Designing a minibinder against a nuclear transport factor 2 family protein

The target is a nuclear transport factor 2 family protein from Streptomycetaceae. Its site combines helices, loops and strands, offering both hydrophobic and charged side chains.

Target sequence: MSHEQQRSAVEVFQRFLEASVNNDWDAVADSYAEDVVVEIPFAPPGVPVATRGREVLRARFHGAAGIRRFTGSSDVVITRSDDPEVIFAEYQLLGAAVATGKAFASRYVMRLTVRDGLIVHSRDYSNPIATAVALDRVPELLAALTNNQGSQGGQGDQG

Starting binder: MSRAELLALFIELLEKTGNFEDAMEELKKILKKYNKENDDDDEDEEEDIEEVEELAILYLLFPP

Here is the predicted structure of the unmutated complex.
């Protein structure tokens, strides 16, 4: 019997994290079920809070690789729940912006549900302000906030 | 096309191309063809492209 058929949620998360810090975006994508749902409840306005499908995630991870790379992780705390399929993971990812080489750290809480050794659902919590500061994207965040009010670029019209 | 529709198109193009720059280039081609056929009003579409590009960057920043 294959050990892969019996991987626990903890083991799946650990493999996901290792792949992330190695910037192996195909291995990261392959941690997810084909029909996975990923939620990002604190996503900036205008960015979808839910993404469906492993292949959408694969493209997203490859697209993001041009913006930042990861170099390590720290402060990993895994909390099991009464449901063996569901865990919470707190962790920090360390990395650098590709364009500048500027180092950053981003902290996450991830609630994940694992079935048959694959992530079928996750909720990924992070601080969008801290992420934007770390990667020098505060102007983009501000633009999303002002344009999501339905106005066509009225910079002084903040309702 | 609304901002939500443009972002959805970008996401589809990103899936096909696997590359931010290629996806944005294809999006711009589609919009230019659309404008030519619909006699677009002015530079408002260029603002929408810039807004979507900024939003696409934010979209990419939230991998776990």
């Amino acid at each position: 019997m294959s050990h892969e058929q019996q991987r626990s949620a903890v083991e799946v998360f650990q493999r996901f994290l290792e792949a992330s810090v190695n910037n192996d975006w195909d291995a990261v994508a392959d941690s997810y079920a084909e029909d996975v749902v990923v939620e990002i409840p604190f996503a900036p306005p205008g960015v979808p809070v839910a993404t469906r499908g492993r292949e959408v995630l694969r493209a997203r991870f490859h697209g993001a690789a041009g913006i930042r790379r990861f170099t390590g992780s720290s402060d990993v705390v895994i909390t099991r729940s009464d449901d063996p399929e569901v865990i919470f993971a707190e962790y920090q990812l360390l990395g650098a912006a590709v364009a500048t080489g500027k180092a950053f750290a981003s902290r996450y809480v991830m609630r994940l549900t694992v079935r048959d050794g694959l992530i079928v659902h996750s909720r990924d919590y992070s601080n969008p302000i801290a992420t934007a500061v770390a990667l020098d994207r505060v102007p983009e965040l501000l633009a999303a906030l002002t344009n999501n009010q339905g106005s066509q670029g009225g910079q002084g019209d903040q309702g | 096309m609304s901002r939500a529709e443009l972002l959805a198109l970008f996401i589809e193009l990103l899936e096909k191309t696997g590359n931010f720059e290629d996806a944005m280039e294809e999006l711009k081609k589609i919009l230019k063809k659309y404008n030519k056929e619909n006699d677009d009003d002015d530079e408002d579409e260029e603002e929408d492209i810039e807004e979507v590009e900024e939003l696409a960057i934010l979209y990419l920043l939230f991998p776990p």

This 64-residue binder meets the site mainly through its third helix and short tail, with some contact from its first helix. Nothing here is measured: all structures and binding outcomes are computed. Each candidate is built on, and compared with, the best design so far, called the incumbent.

1. Problem: Classify the predicted effect of E15K with L61F on binding as increased, decreased or unchanged. Solution: Decreased. Binder Glu15 only grazes the target, whereas Leu61 rests against target Ile67, Thr131, Leu135 and Arg137. The candidate has no reliable pose, so neither the charge reversal nor the bulkier ring can be singled out. The incumbent stays.

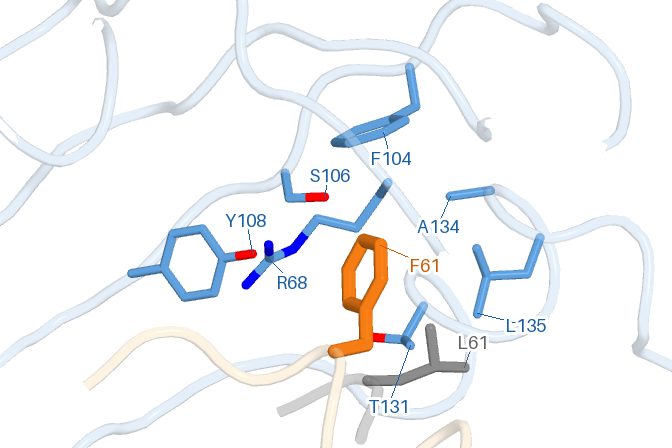
L61F near target Arg68, Phe104, Thr131 and Leu135, with the old side chain gray, the new one orange and target residues blue. Each close-up shows one of several predicted models, with close polar atoms joined by dashes; the text follows the consensus of the predictions, so the two can differ.

2. Problem: What is the expected binding outcome of Y59F? Solution: Probably unchanged binding. In the third helix, phenylalanine keeps tyrosine's contacts with target Val47 and Arg60, including a backbone hydrogen bond, and adds Pro48. The hydroxyl appears dispensable, and the incumbent remains.

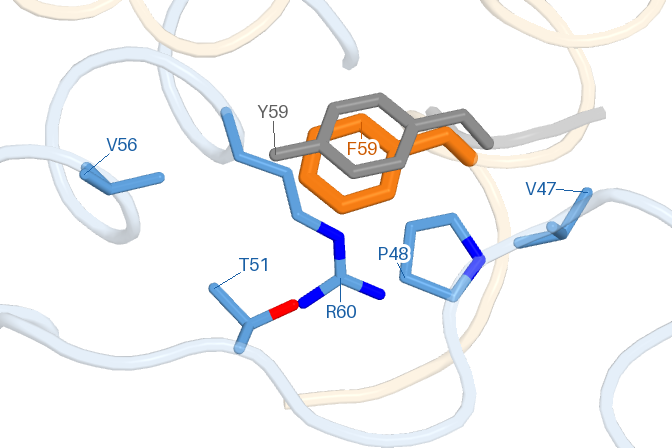
Y59F beside target Val47, Pro48 and Arg60.

3. Problem: Would L58F with L61F be predicted to bind better or worse than the incumbent? Solution: Worse. Binder residue 58 trades target Glu140 for Pro44, Pro128, Thr131 and Ala132, while residue 61 trades Ile67 and Arg137 for Arg68 and Phe104. Two rings may fit less comfortably than two leucines despite their longer reach. The pair is dropped.

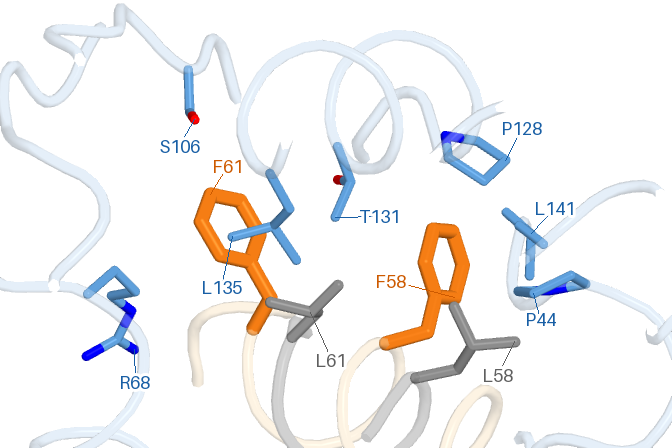
L58F and L61F among target Pro44, Arg68, Thr131, Leu135 and Leu141.

4. Problem: Could you tell me how modelled binding shifts, if at all, with L58N? Solution: It shifts downward. Binder Leu58 lies against Glu140 and Leu141 on a target helix; with asparagine, no dependable pose emerges. A short polar amide is probably a poor partner for that leucine. The incumbent holds.

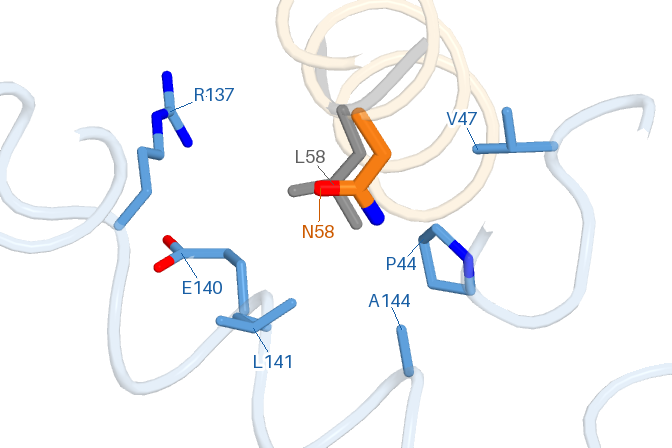
L58N near target Val47, Glu140 and Leu141.

5. Problem: Does L58A bring about stronger predicted binding than the incumbent's? Solution: No, it weakens. Again the pose is uncertain. Alanine is nonpolar but short, suggesting that this version of the binder needs leucine's reach toward target Glu140 and Leu141. Leu58 stays.

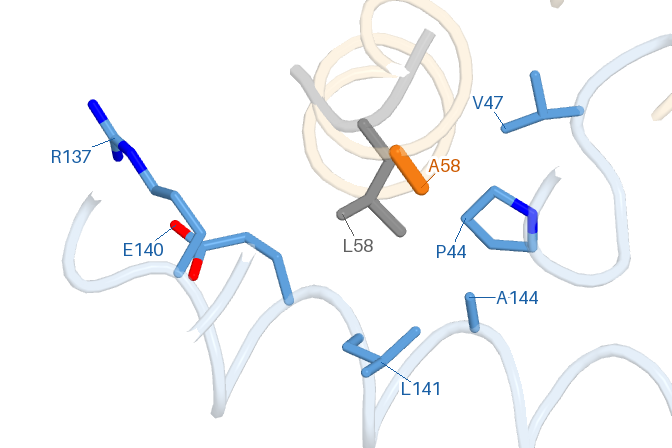
L58A laid onto the earlier design's pose, near target Glu140 and Leu141.

6. Problem: May I ask whether Y59W is bad news for predicted binding? Solution: No, it's good news. Tryptophan retains target Val47 and Arg60, extends to Pro48, Thr51 and Val56, and hydrogen bonds to Thr51, though the backbone bond to Arg60 goes. Its broad ring and donor nitrogen plausibly supply what phenylalanine cannot. This candidate becomes the incumbent.

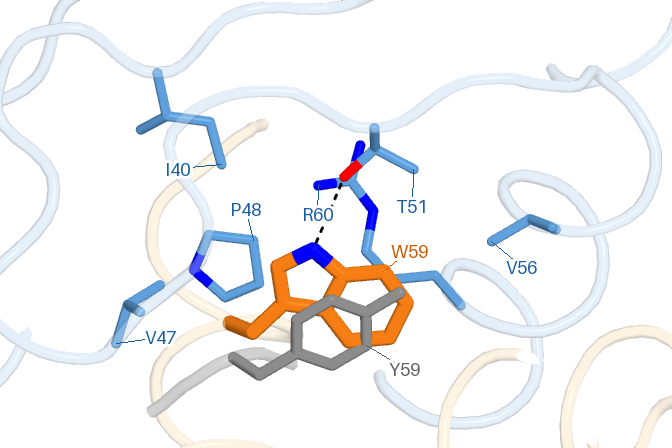
Y59W among target Val47, Pro48, Thr51, Val56 and Arg60.

7. Problem: Is computed binding increased, decreased or unchanged by E47N with F62A? Solution: Increased. Binder residue 47 makes no lasting target contact either way. At the third helix's end, Phe62 touches target Pro44, Pro128, Thr131 and Leu141 and has a backbone bond to Ser126; alanine touches only Ile40. Binder Pro63 gains a backbone bond to target Arg60, so the smaller neighbor may let the tail settle, although neither replacement is tested alone. Both carry forward.

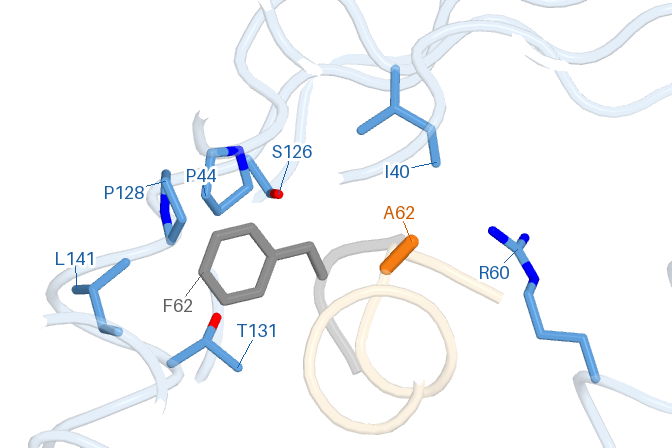
F62A near target Ile40, Pro44, Ser126 and Pro128.

8. Problem: What binding outcome is expected from L58A with L60V? Solution: Probably unchanged binding. Binder residue 58 gives up target Glu140 and Leu141, and Val60 keeps Arg60 and Ala64 but loses Gly63. The pose moves, bringing binder Phe20 onto target Gly63 and Ile67, which may compensate. Ala58 is thus tolerated in this setting, but the incumbent remains.

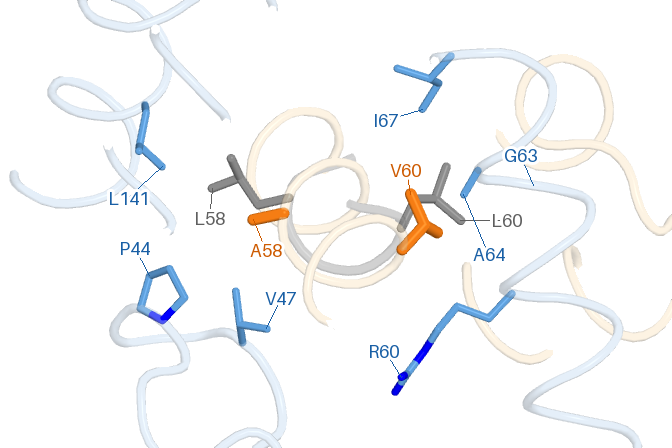
L58A and L60V near target Val47, Arg60, Ala64 and Leu141.

9. Problem: Would E15M with P63S bind better or worse than the incumbent in the prediction? Solution: Better. In the first helix, Met15 adds target Ala59 to Glu55 and Val56, and removes a negative charge beside that glutamate. In the tail, Ser63 keeps proline's backbone bond to target Arg60 and adds side-chain hydrogen bonds to Arg60 and Asp124. Binder residues 60, 62 and 64 also gain backbone bonds. Either replacement could be responsible, and both join the incumbent.

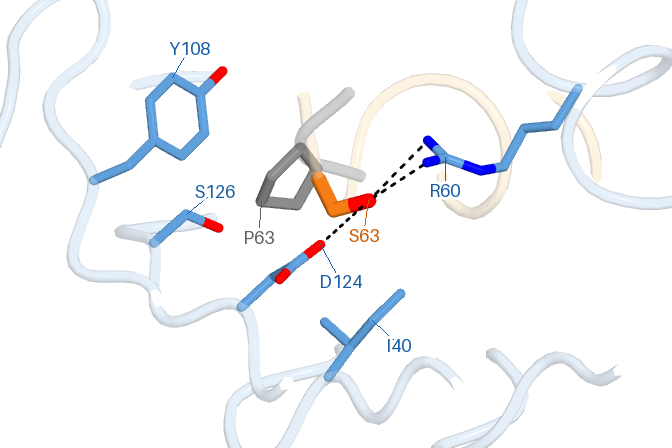
P63S beside target Ile40, Arg60 and Asp124.

10. Problem: Can you tell me which way predicted binding shifts, if at all, with L60Y? Solution: It shifts sharply downward. Tyrosine touches the same target residues as leucine: Arg60, Gly63, Ala64 and Ile67. Elsewhere, binder Met15 loses target Ala59 and Leu61 loses Ile67, but other contacts form. The contacts hardly explain so large a fall; the ring may be too bulky against this helix. Leu60 stays.

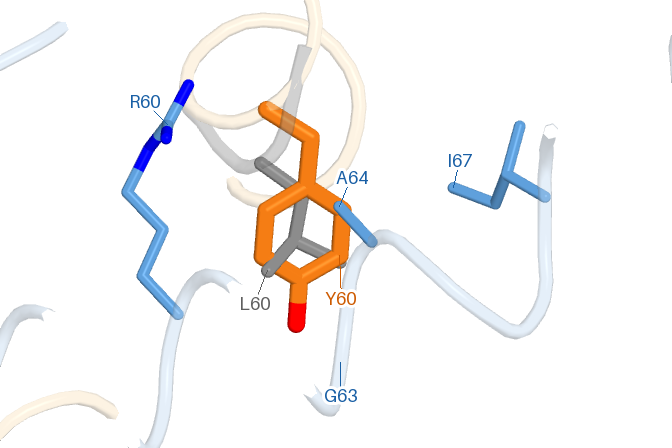
L60Y against target Arg60, Gly63, Ala64 and Ile67.

11. Problem: Does A62P lead to stronger modelled binding? Solution: No, it weakens greatly. Binder Ala62 touches target Ile40 and bonds through its backbone to Ser126, whereas the proline candidate has no trustworthy pose. Proline lacks an amide hydrogen and restricts the backbone, which could disrupt both that bond and the helix end. It is discarded.

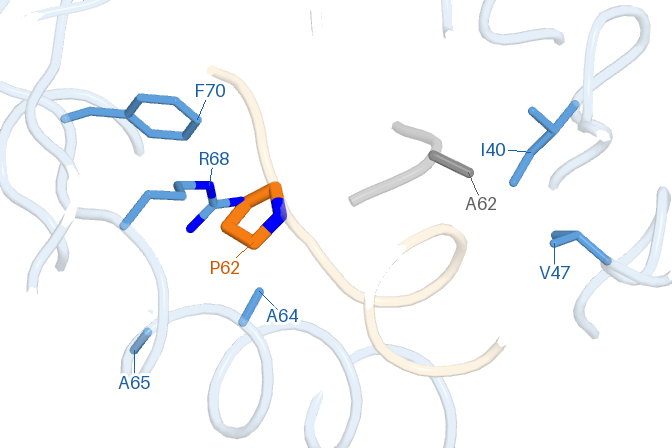
A62P laid onto the earlier design's pose, near target Ile40, Val47 and Arg68.

12. Problem: If you don't mind my asking, is L14V with S63L bad news for predicted binding? Solution: Yes, very bad news. Binder residue 14 still touches target Ala59. Leu63 keeps the backbone bond to target Arg60 but cannot form serine's side-chain bonds to Arg60 and Asp124. A greasy group between those charges is a likely cost, though valine, a poorer helix former, may contribute. Neither is kept.

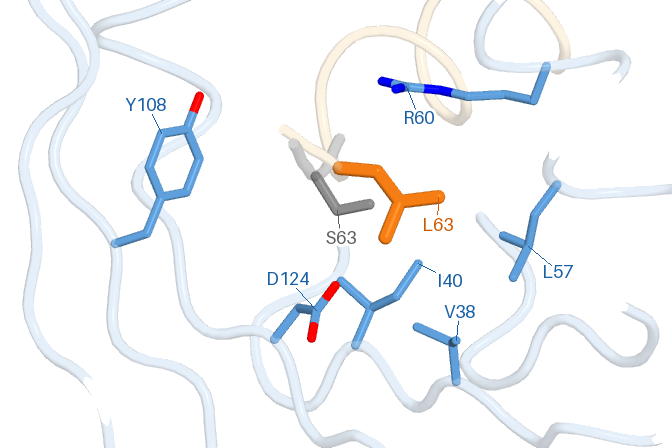
S63L beside target Ile40, Arg60 and Asp124.

13. Problem: Classify the expected effect of L60Y with P64V on binding. Solution: Greatly decreased. Tyr60 again keeps leucine's contacts. The binder's terminal Val64 reaches target Phe16, Tyr91 and Leu93 but loses Asp124, and its backbone bond moves from Arg68 to Arg60. Binder Trp59 loses its bond to target Thr51. Since L60Y alone fares very poorly, valine's own effect is unclear. The incumbent stands.

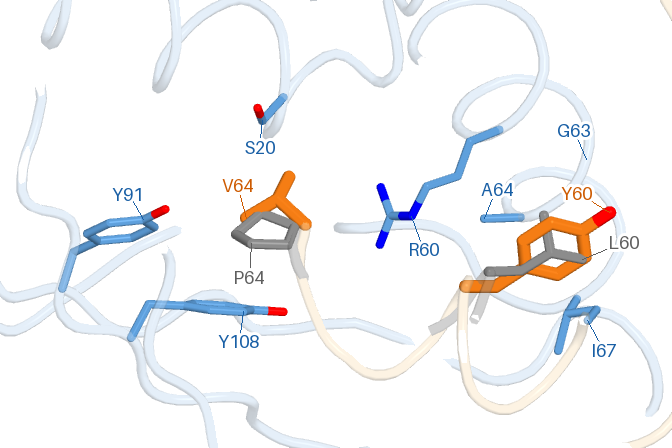
L60Y and P64V near target Arg60, Ile67, Tyr91 and Tyr108.

14. Problem: What is the expected outcome of G18M for binding? Solution: Probably improved binding. In the loop after the binder's first helix, glycine merely brushes target His62. Methionine lies against Arg58, Ala59 and His62, and binder Leu14 gains target Gly63. Covering more of this helix seems to outweigh binder Arg3 losing target Asn147. This is the new incumbent.

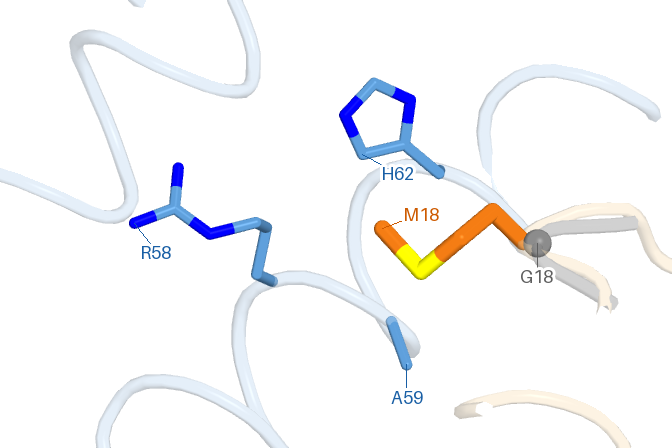
G18M beside target Arg58, Ala59 and His62.

15. Problem: Would D44K be predicted to bind better or worse than the incumbent? Solution: Neither; about the same. Binder residue 44, in the third helix, has no persistent target contact with either charge, which probably explains the indifference. Asp44 stays.

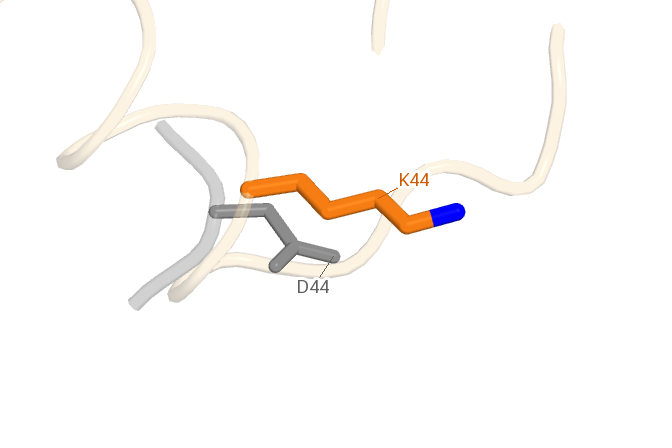
D44K, with no target residue close enough to be drawn.

16. Problem: Could you say how computed binding shifts, if at all, with L7D and L55E? Solution: It shifts far downward. Binder Leu7 and Leu55 cover Pro48 and Gly46 in a target loop. Asp7 loses steady contact, Glu55 moves to Pro48, and the pose changes. This nonpolar loop presumably offers carboxylates little, though their separate effects are unknown. Both are dropped.

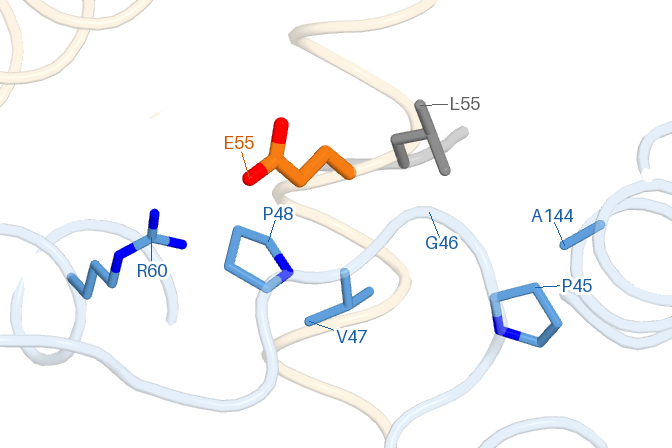
L55E near target Pro45, Gly46, Val47 and Pro48.

The best design is candidate 14, carrying E15M, G18M, E47N, Y59W, F62A and P63S. Its modelled interface is confident, and it is predicted to bind far better than the start.

Final binder: MSRAELLALFIELLMKTMNFEDAMEELKKILKKYNKENDDDDEDEENDIEEVEELAILWLLASP

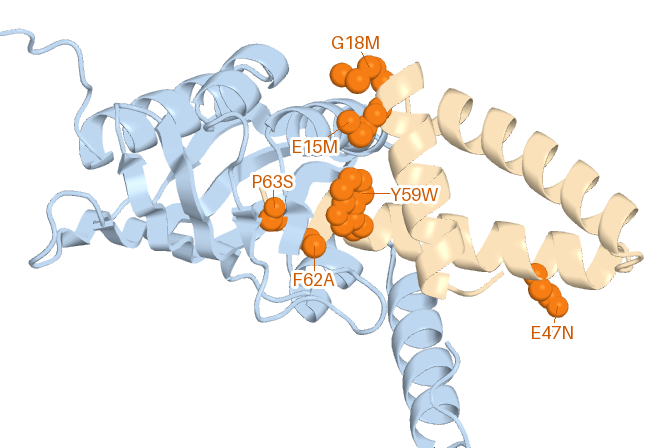
The whole final complex, with the target pale blue, the binder pale orange and side chains that differ from the start as orange spheres.

The predictions favor an interface carried by binder residues 58 to 64. Tryptophan suits position 59, covering target Val47, Pro48 and Val56 while bonding to Thr51. Leucines suit 58, 60 and 61, although smaller residues at 58 and 60 are tolerated together in a shifted pose. The best tail has a small alanine at 62, its backbone bonded to target Ser126, a serine at 63 bonded to target Arg60 and Asp124, and the original Pro64. Methionine at binder 18 extends coverage along the target helix from Arg58 to His62, with Met15 alongside, while binder Leu7 and Leu55 cover the neighboring target loop.

The predictions disfavor tyrosine at binder 60, proline at 62 and asparagine at 58. They also disfavor phenylalanines at both 58 and 61, acids at both 7 and 55, and Leu63 combined with Val14. Touching more target residues does not guarantee better predicted binding: each side chain's size and polarity should suit its own patch.